# Designing an antibody Fv against a DUF4258 domain-containing protein from Micrarchaeota archaeon

Target sequence: MRLSKGELELVFSLHAVFRAEERGIDGRTLKAVVATGSFEKFGKNGLKIVKQTRDGRIVLVCRFLKPGLVKILTVEKAD

Starting Fv, with heavy (H:) and light (L:) chains each numbered sequentially: VH: QVQLVQSGAEVKKPGASVKVSCKASGYLVGPYTIHWVRQAPGQGLEWIGKIDTGDGKTHFNQKFEDRATLTVDRSTSTVYMELSSLRSEDTAVYYCAKDFLEILLYWGQGTTVTVSS VL: DIQMTQSPSSLSASVGDRVTITCRTSGNINNKLAWYQQKPGKAPKLLIYNAKRLMDAVPSRFSGSGSGTDYTLTISSLQPEDFATYYCQHYYSDPYTFGGGTKVEIK

Co-folded model of the target and the binder:
């Protein structure tokens, strides 16, 4: 499944914002991860978006709220 | 969480320049975008421009392009807005704001700039 | 540049009233619209993004609607803490622009 900026609306919780900021990951980086990362579905509506970078592996833990609408629930980074 | 702390109030004469700082705290060093917005007394909000702290690239409202300069000091996580050739109509509160997904989520406390003869 | 025409510029309302504020844009902004609340002496506070998505901790009496060039902020039952000035703002393209604001005053 390929998603592009024009095909996907991103929404976020403040929890996800705080987790991203703690890890030095801002919204611009999150958009880039969505654009180029690997999509891994889990459960009924779960989605992980994974991008390997030089500074670590970024994982967006998300949920489809409906087709084309994705909520970022938290952001993880592993070195 | 992220906090933006701005420099203190400024009083300037017409024709002078002003440089306002915006320091981000609660962040690890990394790229982000800072926007500048002003509000004249009793008036609405006016977008001035933005700077990407990663590459220093700027975008301006055309109204300010000739007089506004945005810079970043990554070592101190501080962004600066300089406005030159000041006029009385530049009297305003100047805010910095950090976006998240292009949305202005965090705002500084504002810096009052008064331009008077 | 995309111009934002916000109306009304001010209104008077009572606690419990339904309040509707409109924002019309000079070009399609594809729901890239935010609503802010500002109280005197304070920075604006983000209420709504993407036209209709409510920020966390913002009371559910606030809602956003609209598409294309016509957008609306609604407060379903006005509370004492809602007396403030409200601004729409687009982030579709540079330059970003704000509406002129709507001051909501106690009747």

All structures and binding effects described here are computed, not measured.

## Mutant 1

Three CDR-H3 edits, H:Phe100 to Asp, H:Leu105 to Tyr and H:Tyr106 to Asp, are predicted to impair binding severely. The mutant cannot be placed reliably on the target.

In the starting design, H:Phe100 lies against target Phe12, Val17, Gly27 and Leu30, H:Leu105 touches Val17, and H:Tyr106 hydrogen-bonds to Glu21. One new carboxylate would face a nonpolar patch and the other an acid, both plausible penalties.

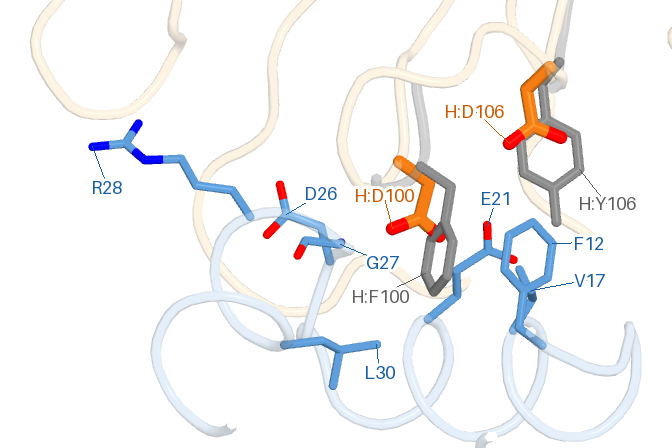
H:Phe100 to Asp and H:Tyr106 to Asp, laid onto the earlier pose near target Phe12, Val17, Glu21 and Leu30, with old side chains gray, new ones orange and target residues blue. Throughout, dashed lines are the polar contacts of just the one model drawn; only those that persist from model to model count as bonds in the text.

## Mutant 2

On its own, H:Tyr106 to His is predicted to improve binding, and this mutant becomes the working design.

Histidine keeps the hydrogen bond and packing with target Glu21. Nearby, H:Lys98 gains contact with Glu21, and H:Phe100 with Ala20. The smaller ring may let the loop settle closer to this helix.

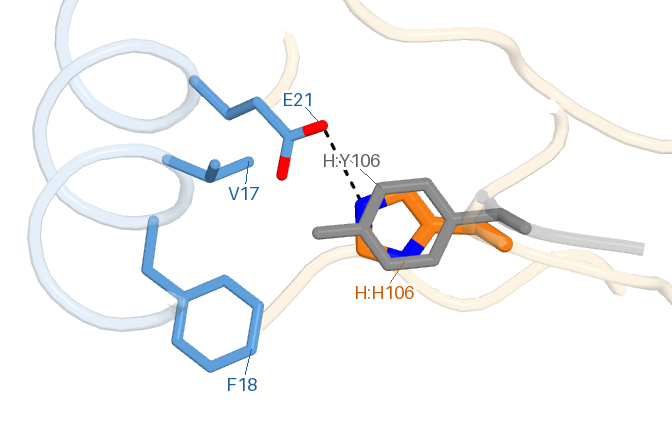
H:Tyr106 to His beside target Val17, Phe18 and Glu21.

## Mutant 3

With L:Arg53 to Phe in CDR-L2, predicted affinity is much lower. The edit is dropped.

Arginine forms a salt bridge with target Glu9 and rests on Val11 and Leu69. Phenylalanine retains only Val11, while L:Tyr49 loses Val11 and H:Ile103 loses Phe12. A wholly nonpolar ring may fit poorly on this partly charged strand surface and disturb its neighbors.

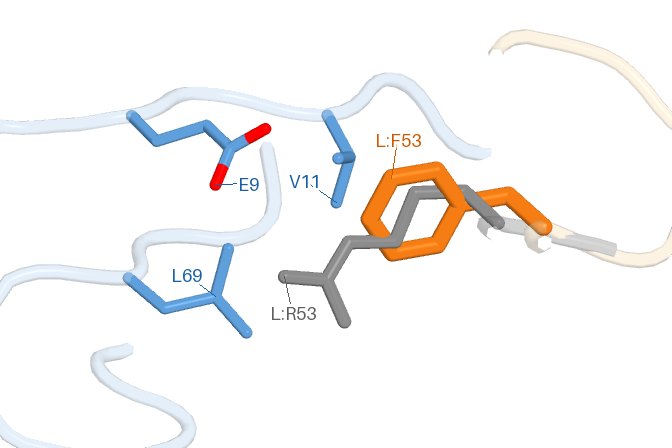
L:Arg53 to Phe with target Glu9, Val11 and Leu69.

## Mutant 4

H:Tyr27 to Gln in CDR-H1, with H:Lys98 to Leu and H:Glu102 to Tyr in CDR-H3, is predicted to be very harmful. No dependable pose emerges, and the working design stands.

H:Tyr27 only grazes the target, but the other edits remove salt bridges, from H:Lys98 to target Glu21 and from H:Glu102 to target Lys31. Lost charge pairing is a reasonable suspect, although the edits cannot be judged separately.

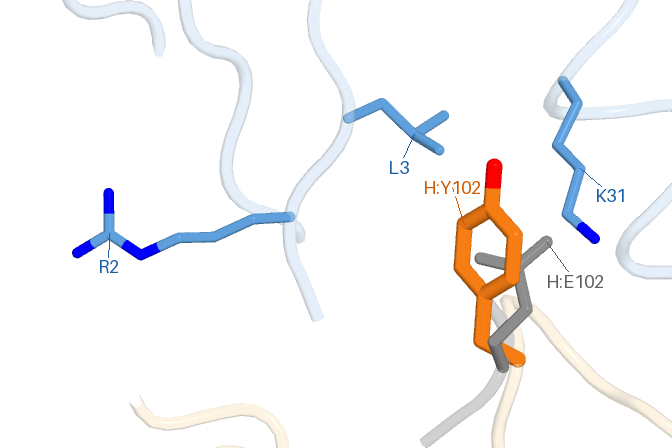
H:Glu102 to Tyr near target Arg2, Leu3 and Lys31.

## Mutant 5

H:Val29 to Thr in CDR-H1, framework L:Tyr49 to Leu and L:Asp56 to Ile in CDR-L2 leave predicted affinity about the same. None is kept.

The pose shifts. Where valine merely brushed target Gly24, H:Thr29 hydrogen-bonds to it and to target Thr29. L:Leu49 trades target Val11 and Phe12 for Met1, and L:Ile56 gives up a hydrogen bond to the Leu14 backbone but packs against Leu14 and Phe18. Gains and losses appear to cancel.

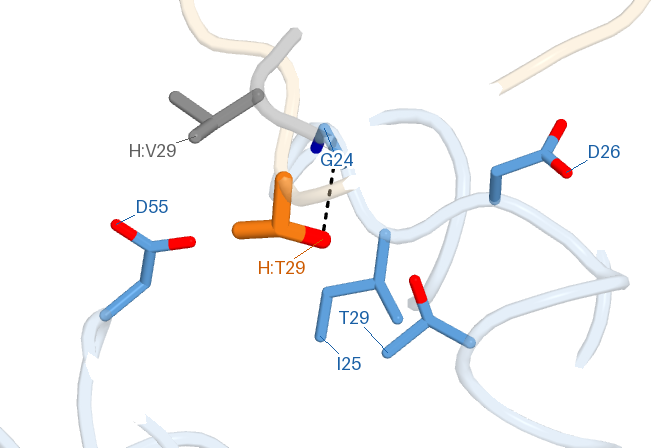
H:Val29 to Thr near target Gly24, Asp26 and Thr29, with the old binder laid onto the new pose.

## Mutant 6

The combination of H:Tyr27 to His and H:Tyr32 to Asn in CDR-H1 with L:Asn50 to Arg in CDR-L2 is predicted to diminish binding, and is set aside.

All three original residues make only faint contact. H:His27 stays marginal and H:Asn32 loses target Asp26, while L:Arg50 comes close to target Arg2, where like charges may repel. H:Lys98 also loses its packing on Glu21, and H:Glu102 its salt bridge to Lys31.

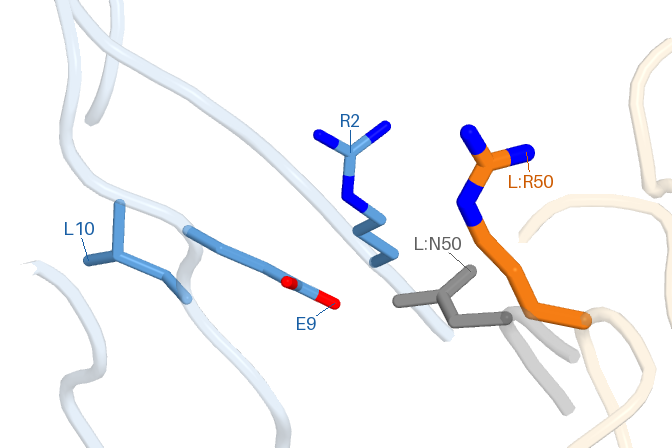
L:Asn50 to Arg with target Arg2, Glu9 and Leu10.

## Mutant 7

A mutant carrying H:Leu28 to Pro in CDR-H1, H:Leu101 to Asn in CDR-H3 and L:Asn50 to Ser is inferior by the score. The working design is unchanged.

H:Pro28 picks up target Glu22, and L:Ser50 makes no lasting contact. H:Asn101 keeps leucine's contacts with Gly27 and Lys31 but loses Phe12, as does H:Ile103. A polar amide is probably a poorer partner than leucine for that aromatic ring.

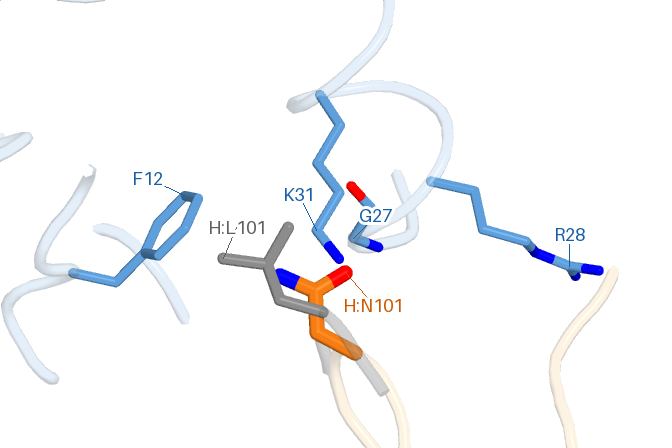
H:Leu101 to Asn near target Phe12, Gly27 and Lys31.

## Mutant 8

Together, H:Val29 to Lys, L:Lys32 to Glu in CDR-L1 and L:Arg53 to His are predicted to boost binding. All three enter the working design.

H:Lys29 makes a backbone hydrogen bond with target Glu21 and packs against Arg23 and Gly24, despite approaching Lys77. L:Glu32 reaches target Arg2, where lysine had no stable contact, so the charge reversal may suit this basic spot. H:Leu101 gains Leu3 and a backbone hydrogen bond with Met1.

L:His53 keeps only Val11, just as phenylalanine did, and both the Glu9 and Lys31 salt bridges disappear. Neither bridge is therefore indispensable in the prediction. Histidine may fit better than phenylalanine, or the other edits may compensate.

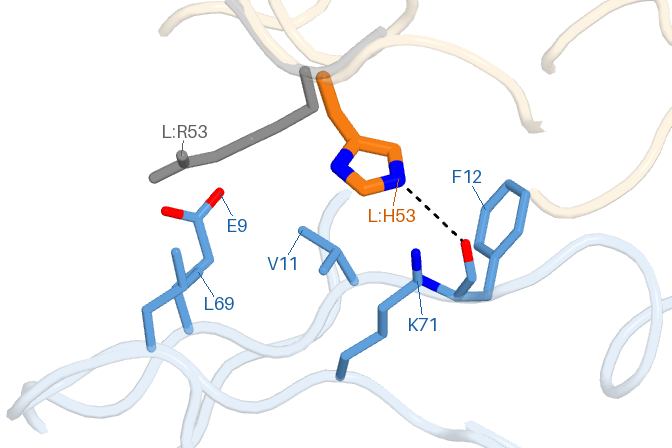
L:Arg53 to His with target Glu9, Val11 and Leu69.

## Mutant 9

Predicted affinity is far lower with H:Asp52 to Asn in CDR-H2, H:His106 to Tyr and L:Met55 to Ala in CDR-L2. These edits are discarded.

H:Asn52 replaces a salt bridge to target Arg28 with hydrogen bonds to Asp26 and Arg28. H:Tyr106 holds Glu21 but lacks histidine's contact with Phe18, and L:Ala55 reaches neither Phe12 nor Leu14. Mutant 2 suggests that restoring tyrosine accounts for part of the loss.

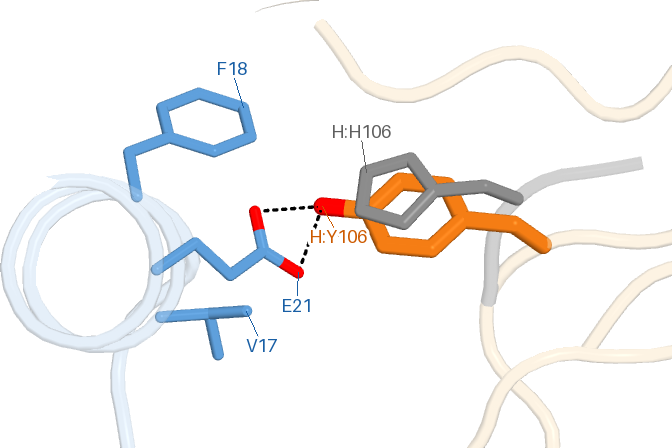
H:His106 to Tyr beside target Val17, Phe18 and Glu21.

## Mutant 10

H:Leu105 to Trp, L:Asp56 to Tyr and, in CDR-L3, L:Tyr91 to Val are predicted to impair binding greatly, so none carries forward.

H:Trp105 adds target Met1 to leucine's contacts with Leu14 and Val17, while L:Val91 loses a faint touch on Met1. L:Tyr56 packs against Leu14 and Phe18 but forfeits the backbone hydrogen bond and a salt bridge to Lys71. The pose shifts, perhaps to accommodate the larger rings, and H:Asp52 ends up near the like-charged target Asp26.

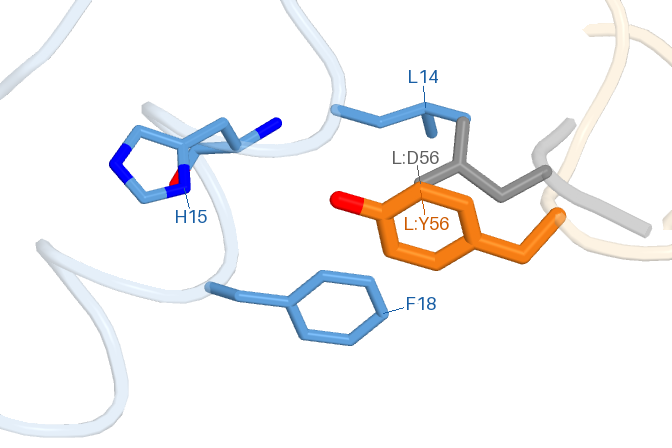
L:Asp56 to Tyr near target Leu14, His15 and Phe18, with the old binder laid onto the new pose.

## Mutant 11

Changing H:Leu101 to Val, L:Met55 to Phe and L:Asp56 to Arg is predicted to be highly harmful. The mutant has no trustworthy pose and is not retained.

H:Leu101 spans target Met1, Leu3, Phe12 and Gly27, which may be too far for valine. Phenylalanine could crowd the space beside Phe12 and Leu14, and L:Arg56 would put a positive charge near Lys71.

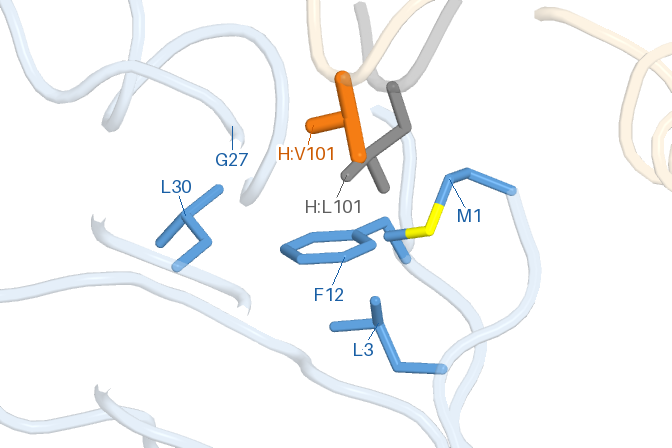
H:Leu101 to Val among target Met1, Leu3, Phe12 and Gly27.

## Mutant 12

With H:Gly30 to Ala in CDR-H1, H:Asp52 to Ser and L:Asp56 to Gly, the mutant is far inferior by the score. The working design remains.

H:Ala30 sits more firmly on target Gly24, but neighboring H:Lys29 loses its hydrogen bond to Glu21. H:Ser52 no longer reaches Arg28, and L:Gly56 only skims Leu14, with no bridge to Lys71. Removing both acidic anchors without replacement is a likely cost.

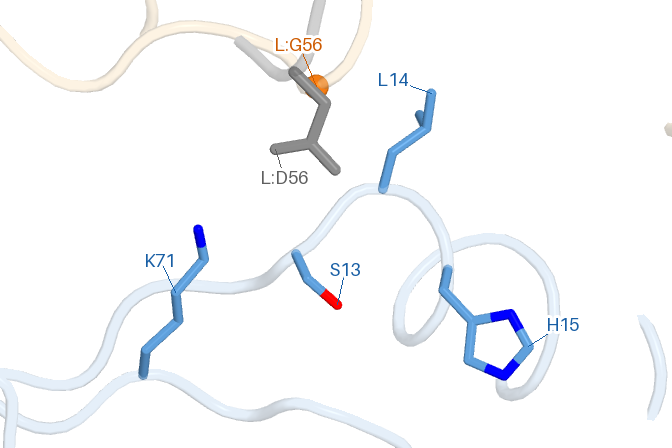
L:Asp56 to Gly with target Ser13, Leu14 and Lys71.

## Mutant 13

Alone, L:Met55 to Ile is predicted to be harmless, with essentially no change in binding. The working design keeps methionine.

Isoleucine lets go of target Phe12 but holds Leu14. Since alanine lost both, an aliphatic side chain that reaches Leu14 may be enough here.

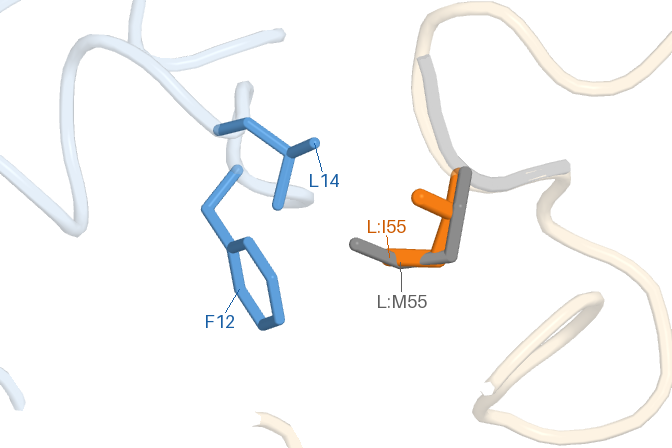
L:Met55 to Ile beside target Phe12 and Leu14.

## Mutant 14

Predicted affinity is higher with H:Tyr27 to Arg, H:Gly56 to Asp in CDR-H2 and L:Met55 to Ile. This becomes the working design.

H:Arg27 preserves tyrosine's packing on target Glu22 and adds a salt bridge. Neither residue at H:56 contacts the target consistently, and L:Ile55 again holds only Leu14. Because isoleucine alone was neutral, the new charge pair is the likeliest explanation, although it is not tested separately.

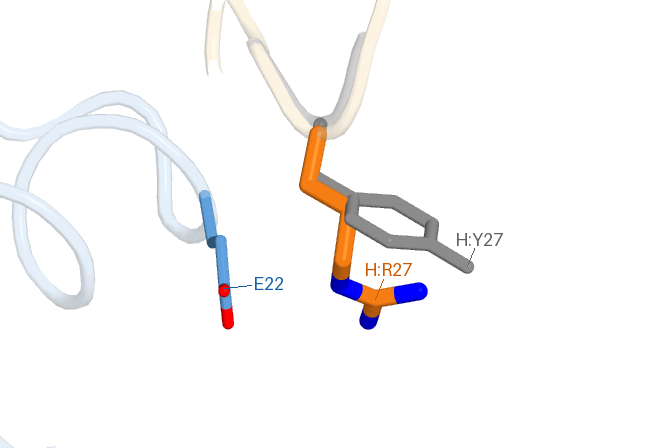
H:Tyr27 to Arg beside target Glu22.

## Mutant 15

H:Lys29 to Tyr, H:Glu102 to Ile and L:Lys52 to Tyr in CDR-L2 are predicted to diminish binding sharply, and are not adopted.

H:Tyr29 keeps target Glu22 but loses Arg23 and the backbone hydrogen bond with Glu21. H:Ile102 touches Met1 as glutamate did, and L:52 stays clear of the target. A flexible, positive lysine may suit the acidic helix better, though the contacts may not explain so large a drop.

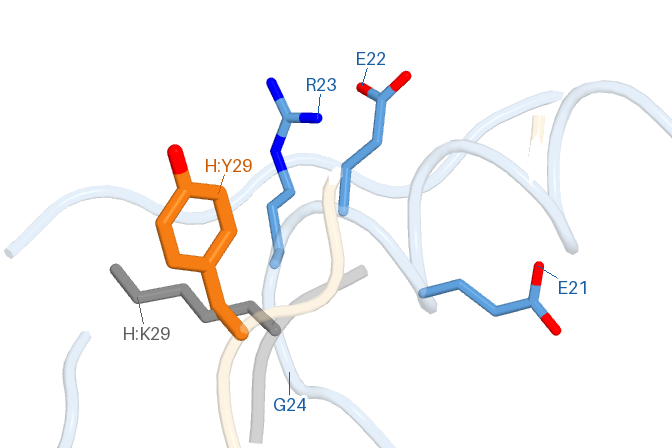
H:Lys29 to Tyr near target Glu21, Glu22 and Arg23.

## What this target wants from a binder

The best design is mutant 14, with a confidently modelled interface and much higher predicted affinity than the start. It carries H:Arg27, H:Lys29, H:Asp56, H:His106, L:Glu32, L:His53 and L:Ile55.

Final sequence: VH: QVQLVQSGAEVKKPGASVKVSCKASGRLKGPYTIHWVRQAPGQGLEWIGKIDTGDDKTHFNQKFEDRATLTVDRSTSTVYMELSSLRSEDTAVYYCAKDFLEILLHWGQGTTVTVSS VL: DIQMTQSPSSLSASVGDRVTITCRTSGNINNELAWYQQKPGKAPKLLIYNAKHLIDAVPSRFSGSGSGTDYTLTISSLQPEDFATYYCQHYYSDPYTFGGGTKVEIK

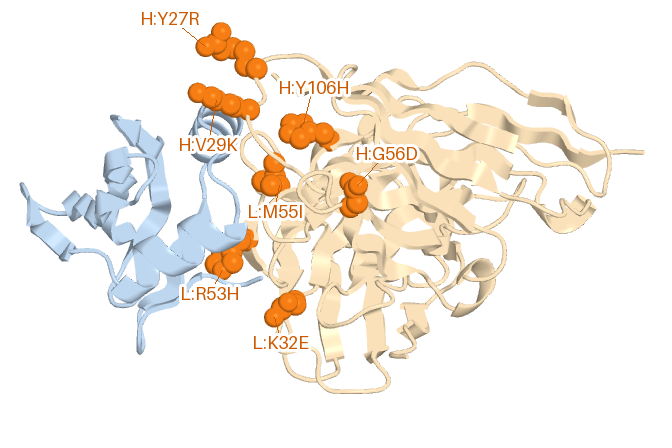
The final complex, with the target pale blue, the binder pale orange and side chains that differ from the start as orange spheres.

The predictions favor a hydrophobic center: H:Phe100, H:Leu101, H:Leu105 and an aliphatic L:55 covering target Phe12, Leu14, Val17 and Leu30. Along the acidic helix, they favor positive or hydrogen-bonding residues, with H:Lys98 and H:His106 at Glu21, H:Arg27 at Glu22 and H:Lys29 alongside. Acids suit the basic sites: H:Asp52 at Arg28, L:Asp56 at Lys71 and L:Glu32 near Arg2.

The predictions disfavor polar or much bulkier residues in the center, like charges near Glu21, Arg2 or Lys71, and phenylalanine at L:53. Most of these preferences are inferred from combined edits; only the gain from H:His106, the cost of L:Phe53 and the tolerance of L:Ile55 come from single ones.